User: What surface does this 63-residue minibinder cover on its target, a DUF4183 domain-containing protein from Bacillaceae?

Target: MRKSRFIQNGINYAPLLPPKGCQNIYPYLTPEKTTSILKTSTYQYVAFSDGLKRMFTNGDGSNEYSTSGIFSPDNVSYMNLFINAMLQPPFLYSVREGVLTLTSSDIPPAGTPIILQFVIIHQE

Starting binder: GRYFQKLGTFKIPAADGSYTIRRLYVEYEKDDPEANLLQEITYYDKDDNELYTLYVDTLVKLQ

Here is the predicted structure of the unmutated complex.
Amino acid sequence: MRKSRFIQNGINYAPLLPPKGCQNIYPYLTPEKTTSILKTSTYQYVAFSDGLKRMFTNGDGSNEYSTSGIFSPDNVSYMNLFINAMLQPPFLYSVREGVLTLTSSDIPPAGTPIILQFVIIHQE
Amino acid sequence: GRYFQKLGTFKIPAADGSYTIRRLYVEYEKDDPEANLLQEITYYDKDDNELYTLYVDTLVKLQ
Repeated sequence: MRKSRFIQNGINYAPLLPPKGCQNIYPYLTPEKTTSILKTSTYQYVAFSDGLKRMFTNGDGSNEYSTSGIFSPDNVSYMNLFINAMLQPPFLYSVREGVLTLTSSDIPPAGTPIILQFVIIHQE
Repeated sequence: GRYFQKLGTFKIPAADGSYTIRRLYVEYEKDDPEANLLQEITYYDKDDNELYTLYVDTLVKLQ
């Protein structure tokens, strides 16, 4: 069963949490202590907007700042797009292997950093 | 058993010197290929003032 969650600083979960500022009475609060560490890999594709284009390919990436090209979403656990440090909701862009396409109405100003981060979390 | 693991802390810059700090965690069960990715994303202006925090919790596939 998927657990419901209160979001309070992002590190606190349980199916039934009291509101922030209430006395802490969490009978289910303590997760099991972990002794396992999953292997994880993080990569980033970094490009800088020219103020004009919406489509970014592997060749547009900054070799200085990128650690990868653009992975297919099917080959990673998660990805985030940041434009000028602002997390973009998924409906504002699309990704396929080697291609990032911005679908928002505005084009980022020239020089704006465009950072696509990929996270791969491996099973044990 | 159920496990938590911190994946890392990452700084994401903006052109004007403002930035975001992203903290990532995974919550998973042994032998389950699906896990929850927990993200805390805090935005700072160019003078290092904390502006706000966005919390994201999503289901992801382990590879």

Reply: Its four strands cover a patch of target strands and loops, where hydrophobic Leu38, Tyr78, Phe82, Leu87 and Ile121 mix with polar Asn80, Asn84 and Gln117. All structures and effects here come from computation, not experiment. Each round mutates the best design so far, the incumbent.

User: What does Y3L do?

Reply: Predicted affinity is about unchanged, so Tyr3 stays. On the binder's first strand, it rests against target Thr34 and Ser36, which leucine only grazes. The ring seems dispensable.

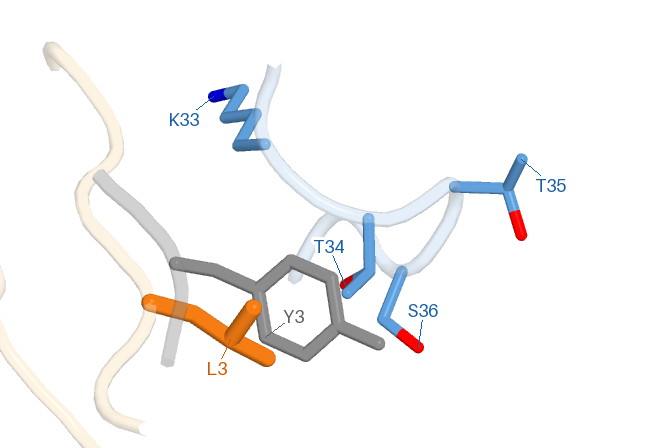
Y3L, with the old side chain gray, the new one orange, and target residues including Thr34 and Ser36 blue. The close-ups each come from a single predicted structure, whose polar contacts are dashed; the text follows the consensus of the predictions, so the two can differ.

User: And L54E?

Reply: Expected binding is similar, and the incumbent stands. Either side chain on this fourth-strand site only brushes target Leu87. Elsewhere, binder Phe4 gains contact with target Pro27, while binder Arg22 loses its hydrogen bond to target Asn80.

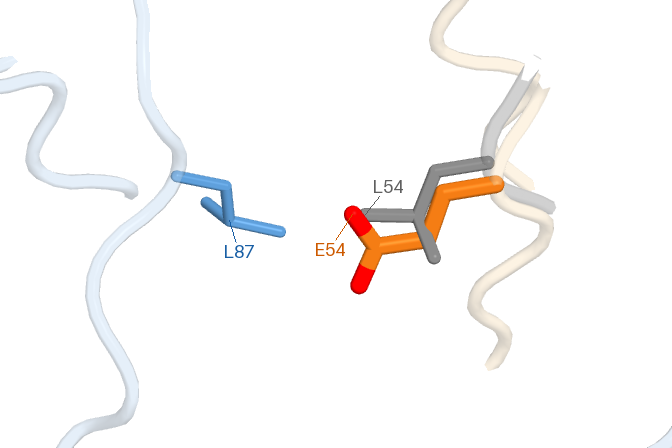
L54E beside target Leu87.

User: What about A14V?

Reply: Predicted affinity decreases sharply. Binder Ala14, ending the first strand, sits against target Asn84, and the valine variant has no reliable bound arrangement. There may be no room for a branched side chain, and alanine is kept.

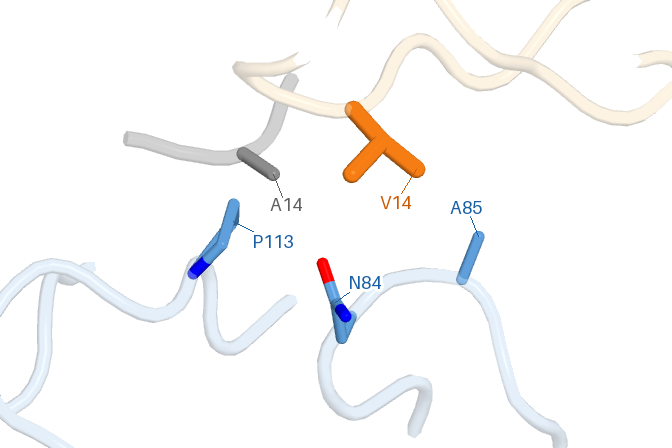
A14V with target Asn84, Ala85 and Pro113.

User: How does D57E fare?

Reply: It leaves predicted affinity level and is not adopted. Binder Asp57, on the fourth strand, contacts target Arg5. With the longer glutamate, the binder shifts and the side chain merely skims target Ile11, Tyr13 and Leu16.

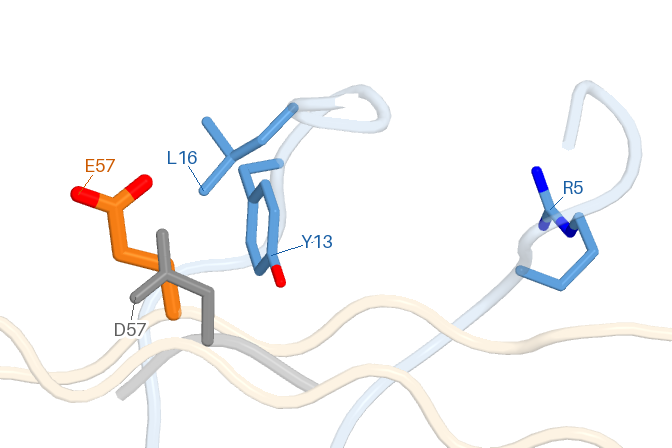
D57E with target Arg5, Tyr13 and Leu16.

User: And L37R?

Reply: This is expected to be a weaker binder, so leucine stays. Binder Leu37, on the third strand, lies against target Tyr78, whereas the arginine variant cannot be placed with confidence. A compact nonpolar group probably suits that ring better than a long, charged one.

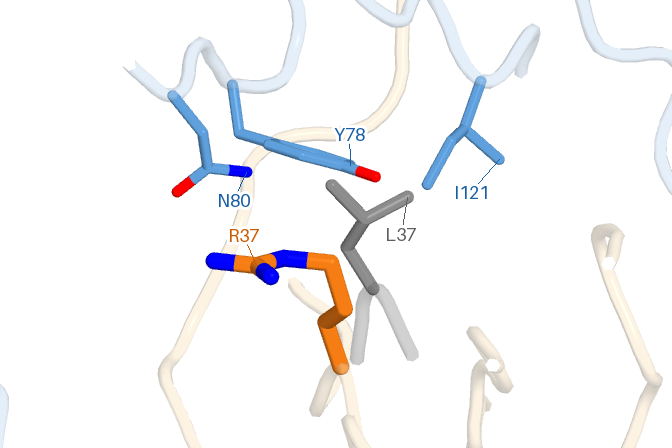
L37R with target Tyr78, Asn80 and Ile121.

User: What happens with R2M/Q5R?

Reply: Predicted affinity decreases greatly, and both mutations are dropped. Binder Arg2, in a loop, hardly reaches target Lys3, but first-strand Gln5 contacts target Ile37 and Leu38 and hydrogen-bonds to the latter's backbone. No dependable complex emerges for the pair. Losing glutamine is the likelier cause, though this round cannot separate the two.

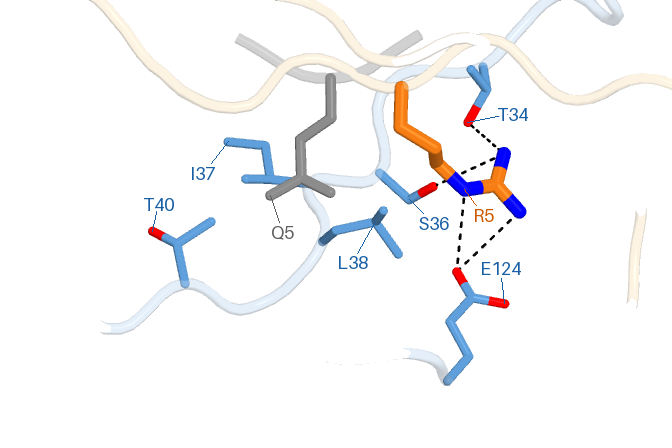
Q5R with target residues including Ile37, Leu38 and Thr40.

User: What about Y3R?

Reply: Predicted affinity decreases, so tyrosine remains against target Thr34 and Ser36. The variant's placement is uncertain. Since leucine is tolerated here, arginine's charge or length is a more plausible problem than the missing ring.

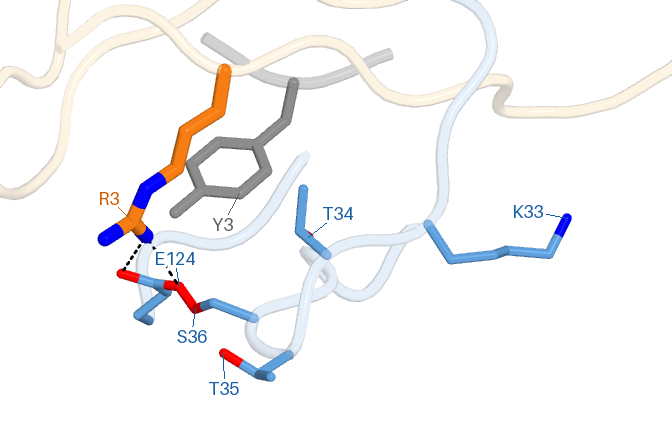
Y3R with target residues including Lys33, Thr34 and Ser36.

User: And T58V?

Reply: Predicted affinity increases, making this the incumbent. Both side chains touch target Tyr78 from the fourth strand, but valine replaces a hydroxyl with a methyl, which plausibly suits the aromatic surface. The binder also shifts, its Arg22 settling against target Asn80 and its Gln63 gaining a backbone-to-backbone hydrogen bond with target Gln123.

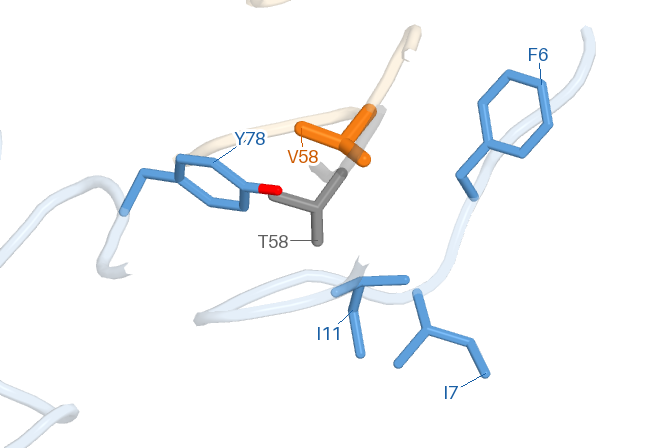
T58V with target Phe6, Ile7, Ile11 and Tyr78.

User: How does L7I/I41L fare?

Reply: The pair is expected to give a stronger binder, and both carry forward. On the first strand, binder Ile7 keeps leucine's contacts with target Thr40 and Ile121. On the third, binder Leu41 retains target Leu87 and adds Phe82. The binder moves, and its Tyr43 loses a hydrogen bond to the target Leu87 backbone. Better hydrophobic fit may outweigh that loss, but neither mutation can be credited alone.

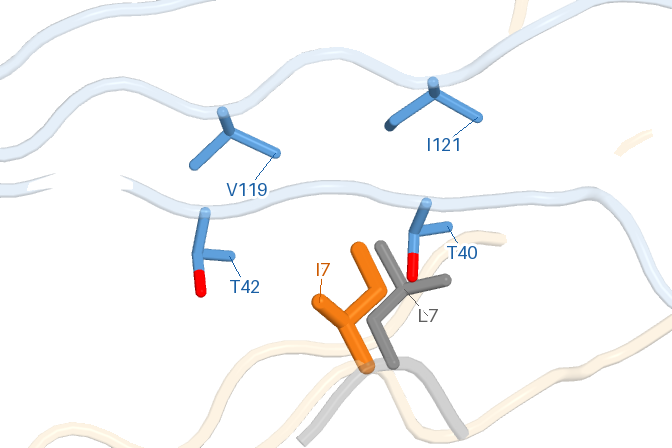
L7I with target Thr40, Thr42, Val119 and Ile121.

User: What does L38M do?

Reply: Predicted affinity holds steady, so the incumbent stays. Binder Leu38, on the third strand, grazes target Arg5 and Tyr26. Methionine meets that tyrosine more fully, without evident benefit.

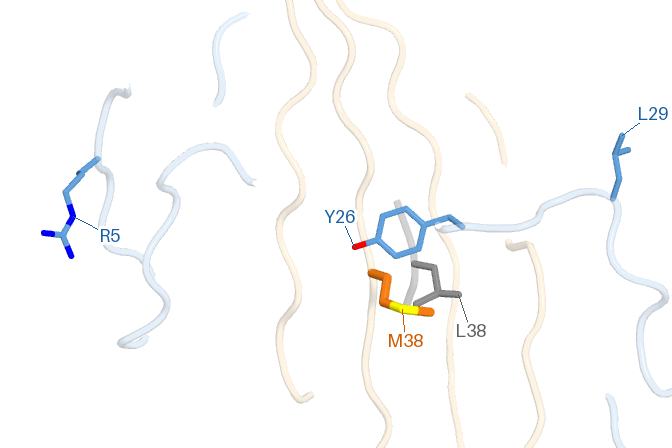
L38M with target Arg5, Tyr26 and Leu29.

User: And V58R?

Reply: A much weaker binder is expected, and valine is retained. Binder Val58 contacts target Asn9 and Tyr78, while arginine leaves no trustworthy docking arrangement. Together with valine's advantage over threonine, this suggests a site for something small and nonpolar.

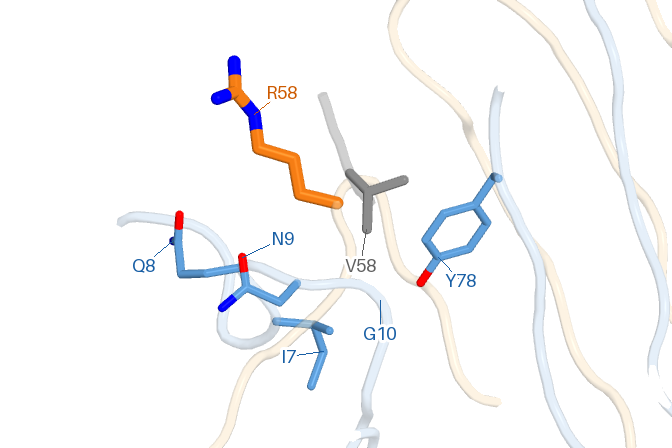
V58R laid onto the earlier design's pose, with target residues including Asn9 and Tyr78.

User: What about Y55I?

Reply: There is no real change in predicted affinity, so tyrosine stays. From the binder's fourth strand, it lightly touches target Ile7 and Tyr26, whereas isoleucine leans on target Arg5, apparently an even trade.

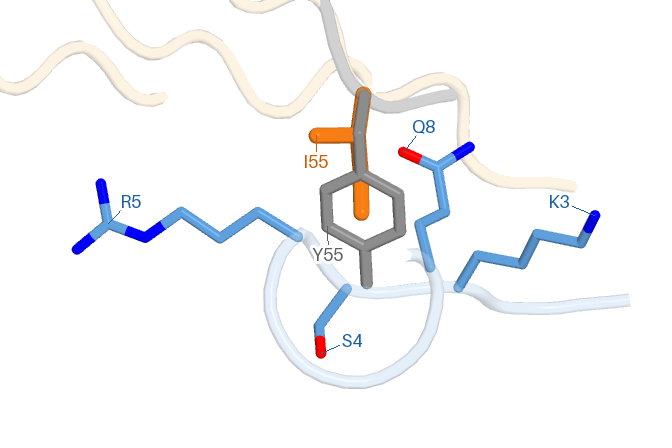
Y55I, with the old binder laid onto the new pose, near target Lys3, Ser4, Arg5 and Gln8.

User: What happens with F10L?

Reply: Expected binding is much the same, and phenylalanine is kept. This first-strand position exchanges target Thr42 for Gln117. Binder Leu24 gains contact with target Val119, and binder Gln39 hydrogen-bonds to target Tyr78 and Asn80, but binder Arg22 loses its hold on target Asn80 and Phe82. These changes may cancel.

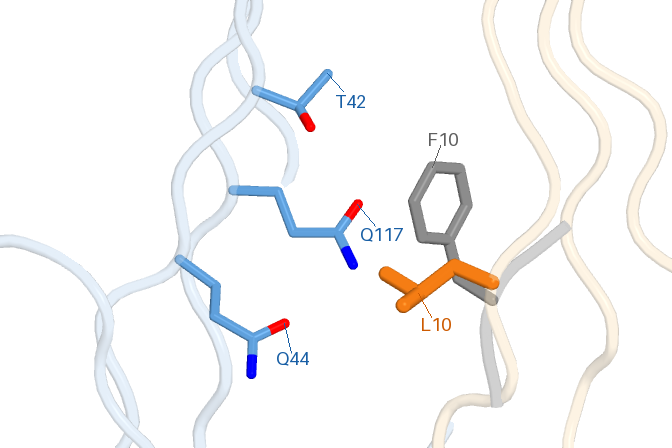
F10L with target Thr42, Gln44 and Gln117.

User: And Q5V?

Reply: Predicted affinity decreases steeply, so glutamine stays. Valine cannot supply its side-chain hydrogen bond to the target Leu38 backbone and makes no lasting target contact. As the binder shifts, its Ile7 leaves target Ile121 and its Tyr28 loses a hydrogen bond to the target Ser36 backbone. New contacts, including a hydrogen bond from binder Gln39 to target Asn80, do not compensate. Glutamine appears to anchor this edge, consistent with R2M/Q5R.

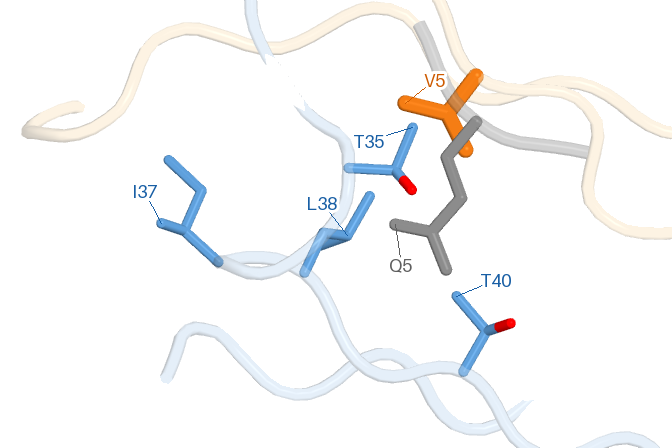
Q5V with target Thr35, Ile37, Leu38 and Thr40.

User: How does R22Q fare?

Reply: Predicted affinity increases greatly, giving a new incumbent. Binder Arg22, on the second strand, touches target Asn80, Phe82 and Gln117, hydrogen-bonding to both amides. Glutamine keeps only the Gln117 bond. The binder repositions: its Gln39 bonds to target Asn80, its Tyr55 meets target Ile7, and its Ile12 leaves target Gln117. A shorter, neutral side chain may be easier to bury, but the contacts alone do not explain so large a gain. The Asn80 bond also appears with F10L and Q5V.

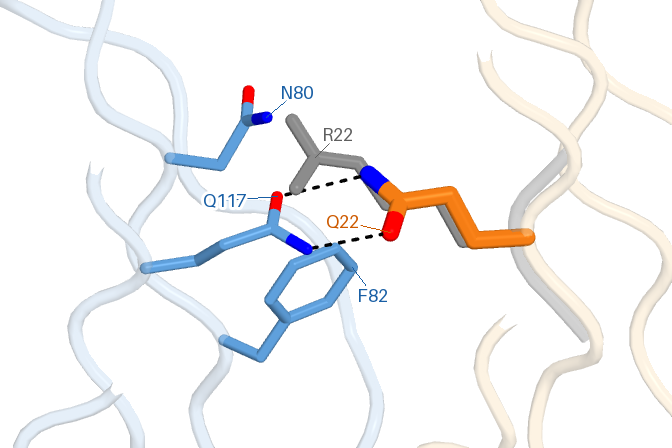
R22Q, with the old binder laid onto the new pose, near target Asn80, Phe82 and Gln117.

User: What about E40A/L41F?

Reply: Predicted affinity stays about level, and neither mutation is kept. On the binder's third strand, neither Glu40 nor Ala40 engages the target consistently. Binder Phe41 touches target Phe82 and Leu87 just as leucine does, while the binder shifts and its Tyr55 loses target Ile7.

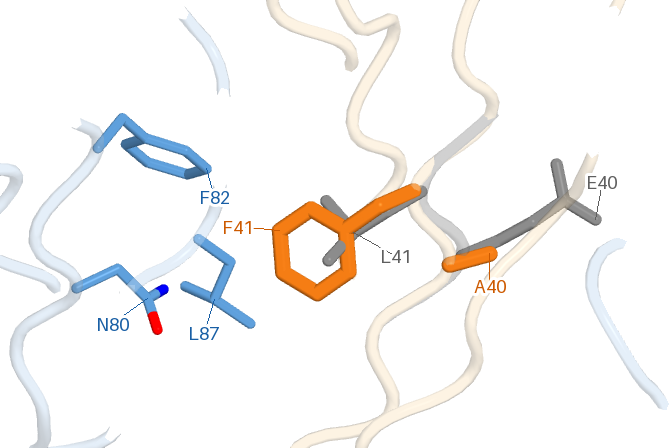
E40A/L41F, with the old binder laid onto the new pose, near target Asn80, Phe82 and Leu87.

User: And D32K?

Reply: The binder is expected to be neither stronger nor weaker, so aspartate stays. Binder Asp32 sits in a loop with no persistent target contact, and lysine only skims target Gln123, probably too peripheral for the charge reversal to matter.

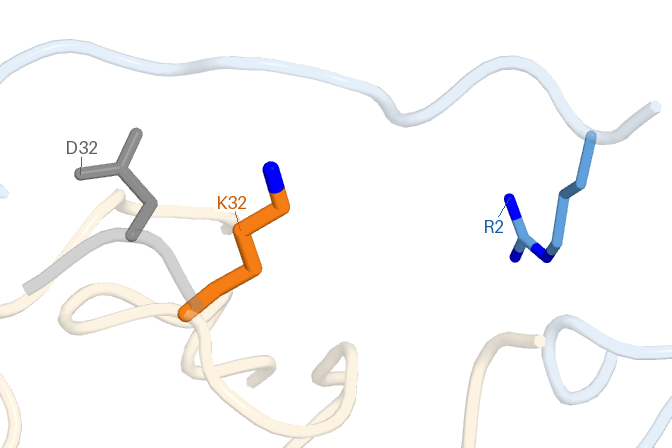
D32K with target Arg2.

User: Which design is best overall?

Reply: The one carrying L7I/R22Q/I41L/T58V. It has a confidently modelled interface and is expected to be a far stronger binder than the start.

Final binder: GRYFQKIGTFKIPAADGSYTIQRLYVEYEKDDPEANLLQELTYYDKDDNELYTLYVDVLVKLQ

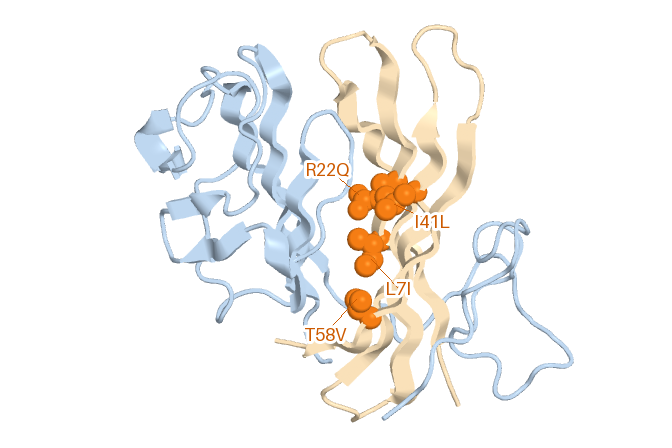
The final complex, with the target pale blue, the binder pale orange, and side chains that differ from the start as orange spheres.

User: What does this target want from a binder?

Reply: The predictions favor nonpolar side chains over its hydrophobic patches: binder Leu37 and Val58 against target Tyr78, binder Leu41 against target Phe82 and Leu87, and binder Ile7 against target Thr40 and Ile121, the last two supported only as a pair. They also favor neutral hydrogen-bonding groups, with binder Gln5 reaching the target Leu38 backbone and binder Gln22 reaching target Gln117. Binder Ala14 is best left small beside target Asn84.

They argue against arginine at binder positions 3, 22, 37 and 58, and probably 5, and against valine at 5 or 14. Binder positions 10, 32, 38, 54, 55 and 57 tolerate the substitutions tried, without predicted gain.